# Fitting an antibody to a PEGA domain

The surface this antibody Fv covers is mostly one long loop of a PEGA domain protein from Thermaceae. The loop offers exposed backbone and nonpolar side chains, with charged residues on the neighbouring strands.

Target: MLLGGLGLWWRGRAPDPARPTLYPVEFRLEPPGPRASVAVLEAPEGSQMPVGVELAEVPGVVVFDRPGVYRIRVRVPGRVPVESLIEVPSPGGVSIHLR

Starting antibody: VH: EVQLVQSGAEVKKPGESLKISCQAFGYDSDFFQVEWIRQMPGQGLEWIGLIADLFKVINYNENFKGQATLSADKSSSTAYLQWSSLKASDTAMYFCARRGPSPEEQNAFAYWGQGTMVTVSS VL: DVVMTQTPLSLPVTPGEPASISCTSGQSLLLSNGDSYLHWYLQKPGQSPKLLIYKVSNRLSGVPDRFSGSGSGTDFTLKISRVEAEDVGVYFCSQREESEITFGQGTKLEIK

Computed backbone of the complex, before any changes:
């Protein structure tokens, strides 16, 4: 039964592991004033962040699930989006230069 | 491996509400995320929305805002789609789906539930 | 929303012959890194859709090499070099640009 854990293995791939370490990153816009959305376009291996999806409004904090390099897109409505590479963790935050 | 199991078929009358479920197996429940897609009989696919609970993200197709509500229960690894005030035109197969784990499969749907048929008729 | 237009909507094919399905977007899907989030699904009769090709040209593991995807910008093509009976079903392209996903109308591939 326990050694026949194929049943448990297939049914019991446990859905409730320890919570992952999360990495908050503060996003600032230059020049300040506008509000924008942030999406992840590429993520490090092992990340489960939704890709191509607006995750958060910035300026503000965006939460990441893995350390590494992300390609992100910042969009102010009605403007051409800005793409940037950021490294996580980034305890001092990141500044996105708008176009 | 990820497996998505949906609740059973439903027969509803116009004006009733719907709540269907999608239970996920074989993944980390802290990264619970699914998307919902419907298919009217003999027709194409319509995206309804996404819920990615860990990241506090819920996005809706603009056409379904005010009708569709997405929610999740992390403790049971279950997502819910609620639909208010059903119309006959809401008759469809409702699927839950999820991206694959690989960075290369990014926002493509590698995993699909079996579908829940919802019939709305008098 | 980005409109995705598939042609043809109905595709009767003689077994062993090639098939080609076109997907055209109302705006460019080209990202700055050269990728496009343009995917192809096959829905066999009575089944859920299954991912076939992701990011234009990448076959999912287990997909036969008779399937190939190509295209750039607004025009994309799925080709089957020699159609087999098991290829019957409805093919959908999809895209994601601004969080929302849109699908082509579907192409029903049938054996003549």
């Amino acid at each position: 039964m326990l050694l026949g854990g194929l049943g448990l293995w297939w049914r019991g791939r446990a859905p409730d592991p320890a919570r992952p370490t999360l990495y908050p990153v503060e996003f600032r816009l230059e020049p300040p004033g506008p509000r924008a959305s942030v999406a992840v376009l590429e993520a490090p291996e092992g990340s489960q962040m939704p890709v191509g999806v607006e995750l958060a409004e910035v300026p503000g904090v965006v939460v990441f699930d893995r350390p590494g390099v992300y390609r992100i897109r910042v969009r102010v409505p009605g403007r051409v989006p800005v793409e940037s590479l950021i490294e996580v963790p980034s305890p001092g935050g990141v500044s996105i230069h708008l176009r | 491996e990820v497996q998505l199991v949906q609740s059973g078929a439903e027969v509803k009358k116009p004006g009733e509400s719907l709540k269907i479920s999608c239970q996920a197996f074989g993944y980390d429940s802290d990264f619970f995320q699914v998307e919902w897609i419907r298919q009217m009989p003999g027709q194409g696919l319509e995206w309804i929305g996404l819920i990615a609970d860990l990241f506090k993200v819920i996005n809706y197709n603009e056409n379904f805002k005010g009708q569709a509500t997405l929610s999740a229960d992390k403790s049971s690894s279950t997502a819910y789609l609620q639909w208010s005030s059903l119309k006959a035109s809401d008759t469809a197969m409702y699927f839950c789906a999820r991206r694959g784990p690989s960075p290369e499969e990014q926002n493509a749907f590698a995993y699909w539930g079996q579908g829940t048929m919802v019939t709305v008729s008098s | 929303d980005v409109v995705m237009t598939q042609t043809p909507l109905s595709l009767p094919v003689t077994p062993g012959e090639p098939a080609s399905i076109s997907c055209t977007s109302g705006q460019s899907l080209l990202l700055s890194n050269g990728d496009s989030y343009l995917h192809w699904y096959l829905q066999k009769p009575g089944q859920s859709p299954k991912l076939l090709i992701y990011k234009v040209s990448n076959r999912l593991s287990g997909v036969p090499d008779r399937f190939s995807g190509s295209g750039s910008g607004t025009d994309f093509t799925l080709k089957i070099s020699r159609v087999e009976a098991e290829d019957v079903g409805v093919y959908f392209c999809s895209q994601r640009e601004e969080s929302e996903i849109t699908f082509g109308q579907g192409t029903k591939l049938e054996i003549k």

Structures and binding effects alike are computational judgments, not measurements. Numbering runs sequentially along each chain. Antibody residues are marked heavy or light, and all others belong to the target. The starting antibody is our first lead.

## Mutant 1

Problem: What follows from heavy D28V in CDR-H1 together with heavy F55M in CDR-H2?

Solution: Predicted binding is reduced, and the complex cannot be modelled reliably. Heavy D28 only grazes P17, but heavy F55 lies against Q48, M49, P50 and D65. Flexible methionine may be a poor substitute for that broad ring, though either replacement could be responsible.

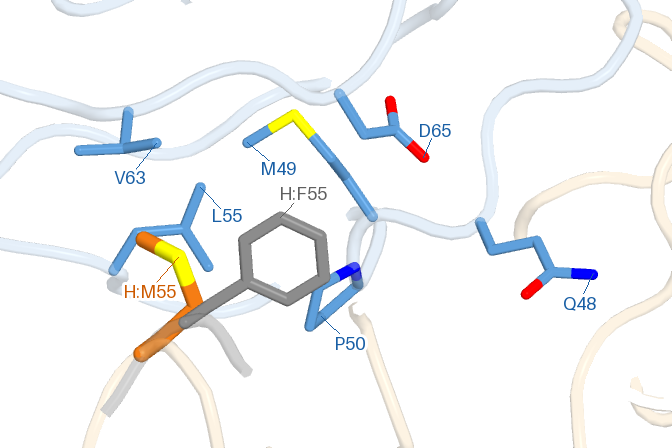
Heavy F55M near Q48, M49, P50 and D65, with the old side chain gray, the new one orange and the target blue. Dashes in these pictures mark polar contacts in a single prediction; the discussion ignores those that don't recur across predictions.

## Mutant 2

Problem: How do heavy Y27G in CDR-H1 and heavy N59Y in CDR-H2 fare?

Solution: Computed binding is about unchanged. Heavy 27 makes no lasting contact either way. Tyrosine at heavy 59 rests on V53, which asparagine only brushes, but heavy L50 loses V53, so the gain may be merely a trade.

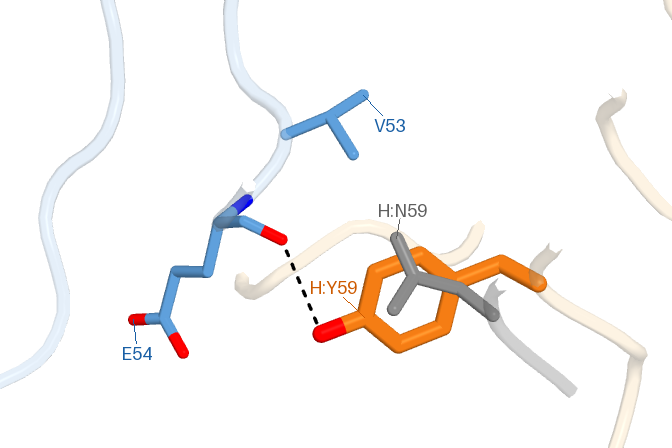
Heavy N59Y beside V53 and E54.

## Mutant 3

Problem: What if heavy Y27D accompanies heavy R99I in CDR-H3?

Solution: The calculation disfavors the pair and finds no dependable pose. Isoleucine cannot supply heavy R99's hydrogen bond to the M49 backbone, while aspartate adds charge outside the interface. Their effects cannot be separated.

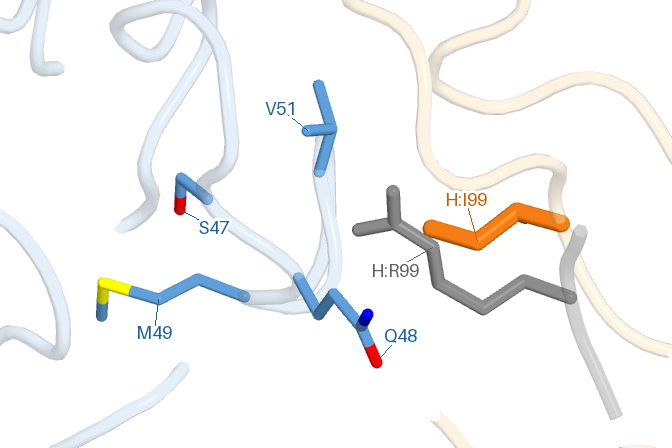
Heavy R99I near S47, Q48, M49 and V51.

## Mutant 4

Problem: Consider heavy S29K in CDR-H1 with light S99A in CDR-L3. What happens?

Solution: This mutant underperforms in silico, its placement uncertain. Heavy S29 has no regular partner, whereas light S99 hydrogen-bonds to the backbone of G52 and E54. Losing the serine hydroxyl is a plausible cause, though not an isolated one.

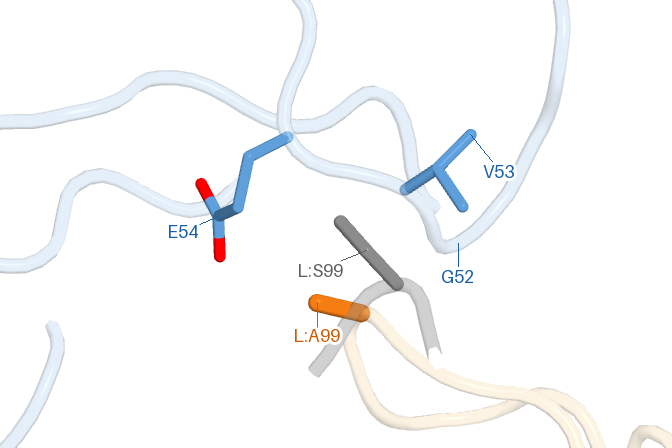
Light S99A beside G52, V53 and E54.

## Mutant 5

Problem: And light S99W alone?

Solution: Computed binding goes down, again without a trustworthy pose. Tryptophan probably crowds a spot where the two backbones meet. Together, the two mutants suggest that this position suits a small, polar side chain.

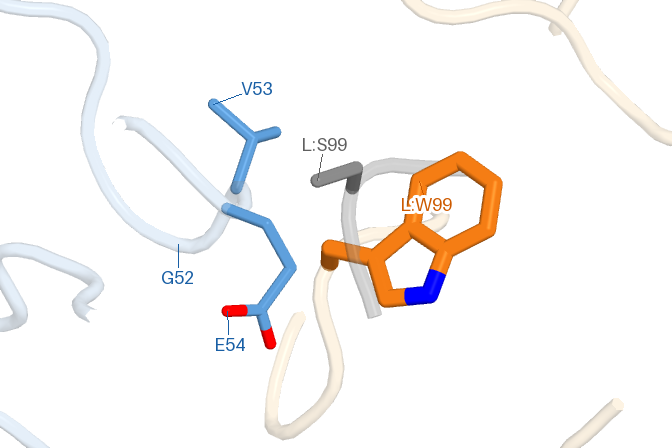
Light S99W beside G52, V53 and E54.

## Mutant 6

Problem: What do two acids, heavy N59E and heavy Q106D in CDR-H3, bring?

Solution: They are expected to hurt, and no clear arrangement emerges. In the current lead, heavy N59 skims V53 and E54, and heavy Q106 leans on V51. Nearby E54 and E42 may repel the added charges.

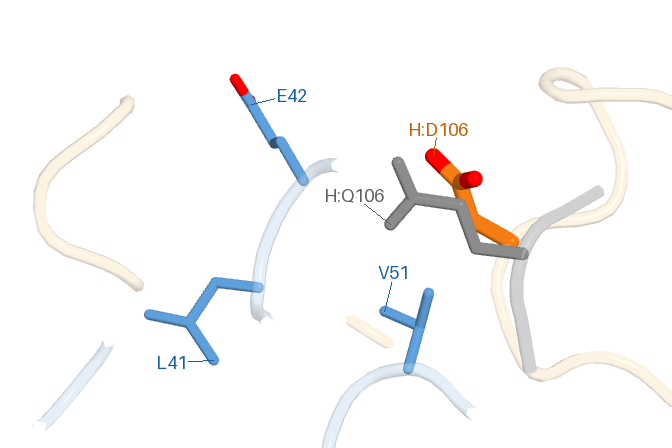
Heavy Q106D, laid onto the earlier pose, near L41, E42 and V51.

## Mutant 7

Problem: Where do heavy Y27R and light R96L in CDR-L3 take us?

Solution: Predicted binding holds about level. Heavy 27 stays out of contact. Light R96 lies against G52 and V53, and leucine covers V51 and G52, suggesting that nonpolar reach can stand in for the arginine here.

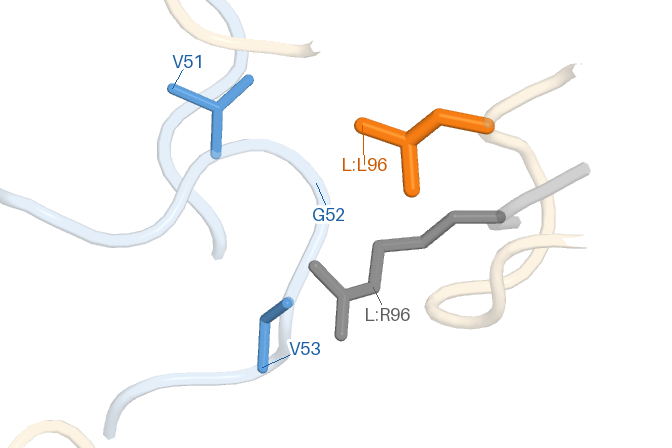
Light R96L against V51, G52 and V53.

## Mutant 8

Problem: How does heavy A52L in CDR-H2 combine with heavy R99E?

Solution: The pair is strongly disfavored by the calculation, with no credible pose. Heavy A52 sits against P50, where leucine may not fit. Glutamate cannot donate arginine's hydrogen bond to M49 and brings negative charge toward backbone carbonyls. Either could contribute.

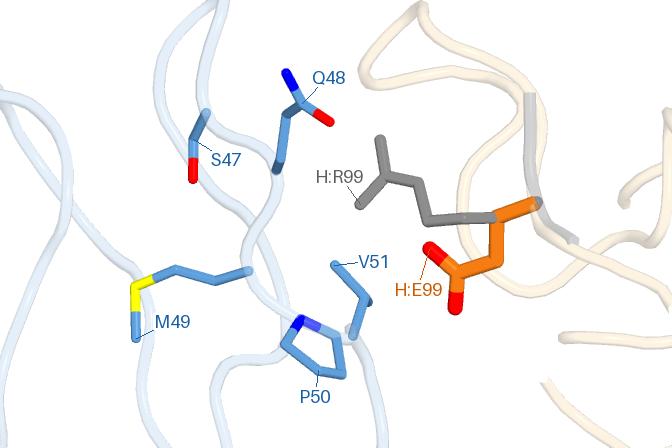
Heavy R99E, laid onto the earlier pose, beside the loop from S47 to V51.

## Mutant 9

Problem: What comes of heavy D30E in CDR-H1 with light E100P in CDR-L3?

Solution: Predicted binding is greatly improved, and this becomes the current lead. Heavy 30 keeps touching P20 but loses its salt bridge to R19, and light 100 has no persistent contact before or after. Neither explains the gain directly.

Elsewhere, heavy W47 reaches V53, heavy L50 shifts from V53 to P50, and heavy N59 bonds to the E54 backbone, while some V51 contacts disappear. Proline may stiffen CDR-L3 and reseat the interface, but neither replacement is tested alone.

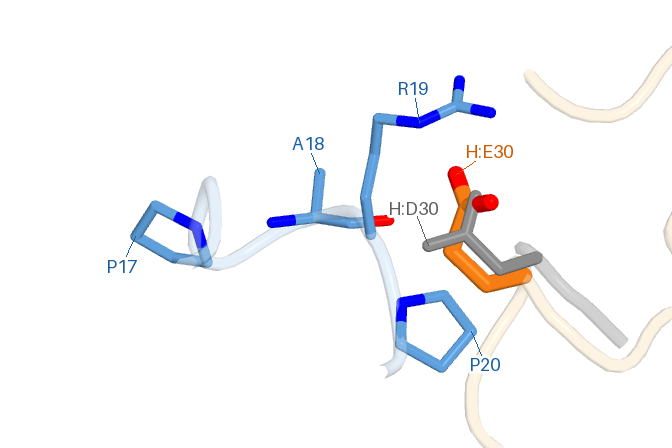
Heavy D30E near P17, A18, R19 and P20.

## Mutant 10

Problem: What does heavy R99L do by itself?

Solution: The calculation sees little difference. In the current lead, arginine bonds to the backbone of S47 and M49 and lies along Q48. Leucine only grazes P50 and V51, while light I101 picks up V53. Those hydrogen bonds appear dispensable in this setting.

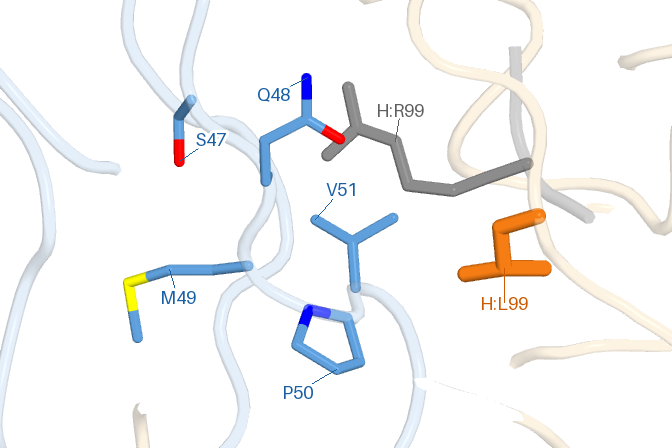
Heavy R99L beside the loop from S47 to V51.

## Mutant 11

Problem: Take heavy P103R in CDR-H3 and light Y37N in CDR-L1. What is the result?

Solution: Computed binding goes up, and both are carried forward. Arginine retains proline's contact with E45 and puts positive charge beside that acid. Asparagine keeps tyrosine's hydrogen bond to the L41 backbone, but gives up its packing there and its bond to R71. Light L31 now reaches L41 and E42, perhaps using the freed space. The credit cannot be divided.

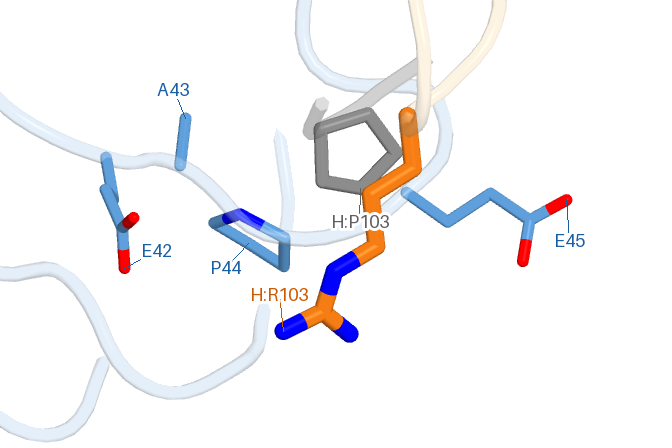
Heavy P103R near E42, A43, P44 and E45.

## Mutant 12

Problem: How does an aromatic replacement, heavy R99F, perform?

Solution: It outperforms the current lead in silico and takes its place. Arginine's backbone bonds give way to a ring lying across Q48, M49 and P50. Heavy P101 also settles against G46 and Q48, with a backbone hydrogen bond to G46. Since leucine brought no gain, a broad, flat face probably matters more than hydrophobicity alone.

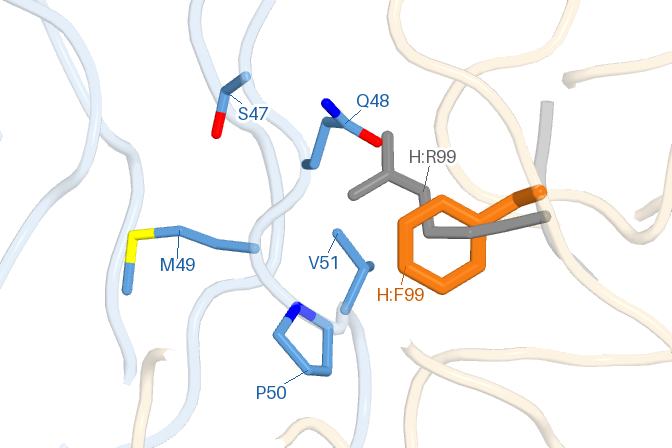
Heavy R99F beside Q48, M49 and P50.

## Mutant 13

Problem: What is the effect of light R96T?

Solution: Predicted binding is sharply reduced. Arginine now rests on V51 and bonds to its backbone, whereas threonine scarcely reaches V51 or G52. Heavy F55 also loses Q48, and heavy F99 loses M49. Given that leucine was tolerated in an earlier pair, threonine is probably too short.

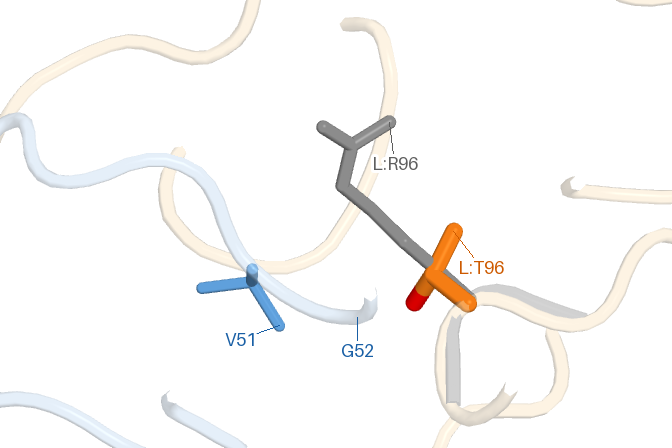
Light R96T near V51 and G52.

## Mutant 14

Problem: What about two nonpolar replacements, heavy N107M in CDR-H3 and light N37I?

Solution: The pair is expected to hurt. Methionine keeps heavy 107's contact with V51 and adds E42. Isoleucine touches L41 but cannot hydrogen-bond to its backbone, as both tyrosine and asparagine do. The extra packing may not repay that loss.

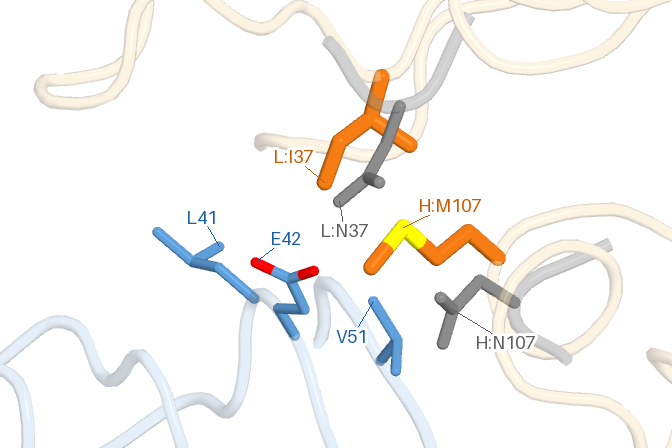
Heavy N107M and light N37I near L41, E42 and V51.

## Mutant 15

Problem: How does the interface take heavy E30K with heavy P101D in CDR-H3?

Solution: Computed binding falls. Lysine keeps P20 and adds A18. Aspartate keeps Q48 but loses proline's packing and backbone bond with G46. A looser CDR-H3 is one possible cause, and lysine's charge near R19 is another.

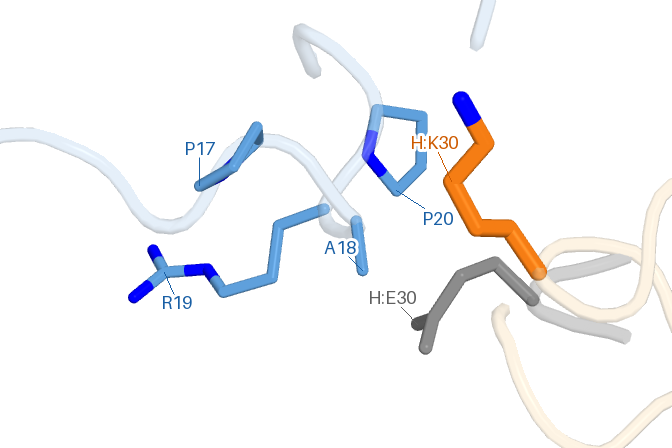
Heavy E30K near A18, R19 and P20.

## Mutant 16

Problem: What follows from heavy V57I in CDR-H2 and light L31Y in CDR-L1?

Solution: This mutant underperforms by a wide margin in silico. Isoleucine touches L55 just as valine does. Tyrosine keeps L41 and R71 but trades leucine's contact with E42 for E83. Heavy-chain contacts with G46, M49 and V53 lapse, suggesting that added bulk displaces the antibody.

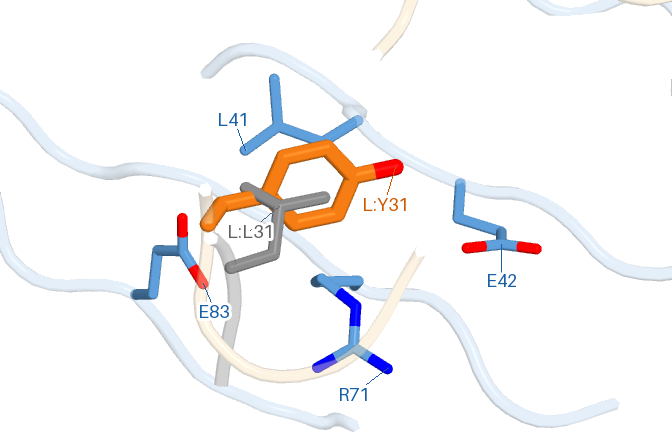
Light L31Y among L41, E42, R71 and E83.

## Mutant 17

Problem: What if we shorten two side chains, with heavy Q33N in CDR-H1 and light E98D in CDR-L3?

Solution: Predicted binding is essentially unchanged. Asparagine loses glutamine's bond to the Q48 backbone. Aspartate preserves the salt bridges to R73 and R75, though it lies near the like-charged E54. Charge may matter more than length at light 98.

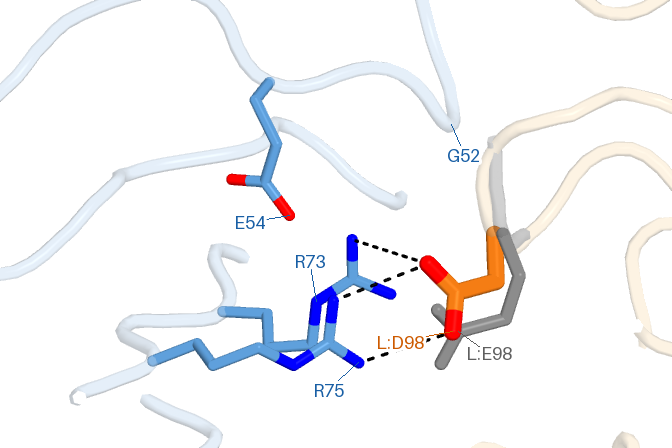
Light E98D near E54, R73 and R75.

## Mutant 18

Problem: How does light L31Y fare with its CDR-L1 neighbour, light D35A?

Solution: The calculation strongly disfavors them. Alanine removes an acid from beside E42, which should relieve repulsion. Tyrosine gains a bond to the L41 backbone but again loses E42, and heavy P101 again leaves G46. The repeat points to tyrosine, although it is never tested alone.

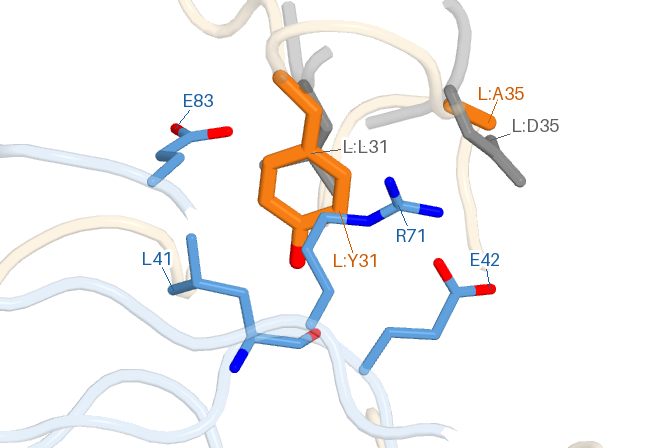
Light L31Y and light D35A near L41, E42, R71 and E83.

## What this target wants

The best design is mutant 12, carrying heavy D30E, R99F and P103R with light Y37N and E100P. Its predicted binding is far better than the starting antibody's, and its interface is modelled with confidence.

Final antibody: VH: EVQLVQSGAEVKKPGESLKISCQAFGYDSEFFQVEWIRQMPGQGLEWIGLIADLFKVINYNENFKGQATLSADKSSSTAYLQWSSLKASDTAMYFCARFGPSREEQNAFAYWGQGTMVTVSS VL: DVVMTQTPLSLPVTPGEPASISCTSGQSLLLSNGDSNLHWYLQKPGQSPKLLIYKVSNRLSGVPDRFSGSGSGTDFTLKISRVEAEDVGVYFCSQREESPITFGQGTKLEIK

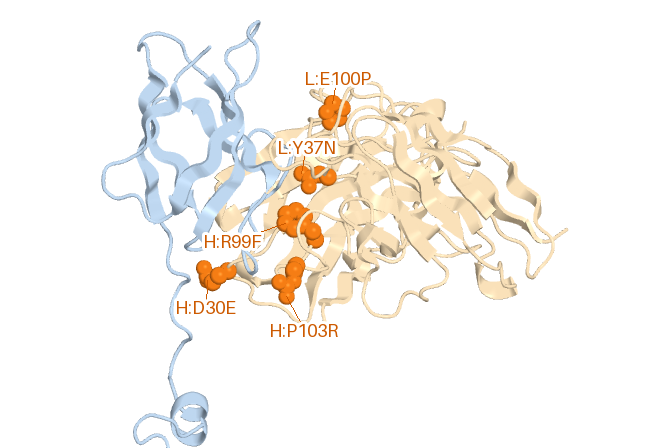
The final complex, with the target pale blue, the antibody pale orange and the changed side chains as orange spheres.

The predictions favor aromatic rings at heavy 55 and 99 over Q48, M49 and P50, with small heavy A52 alongside and heavy P101 against G46. They favor serine at light 99, where the backbones meet, a side chain long enough to reach V51 at light 96, and leucine at light 31 beside a hydrogen-bond donor at light 37.

Around the rim, the favored design matches charges: heavy R103 with E45, light K55 with E42, and an acid at light 98 with R73 and R75. It also keeps heavy E30 and light P100, whose large computed benefit is known only as a pair.

The calculations argue against tryptophan at light 99 and threonine at light 96. Less directly, because these come in pairs, they warn against tyrosine at light 31, extra bulk at heavy 52, and new acids facing the target's long loop.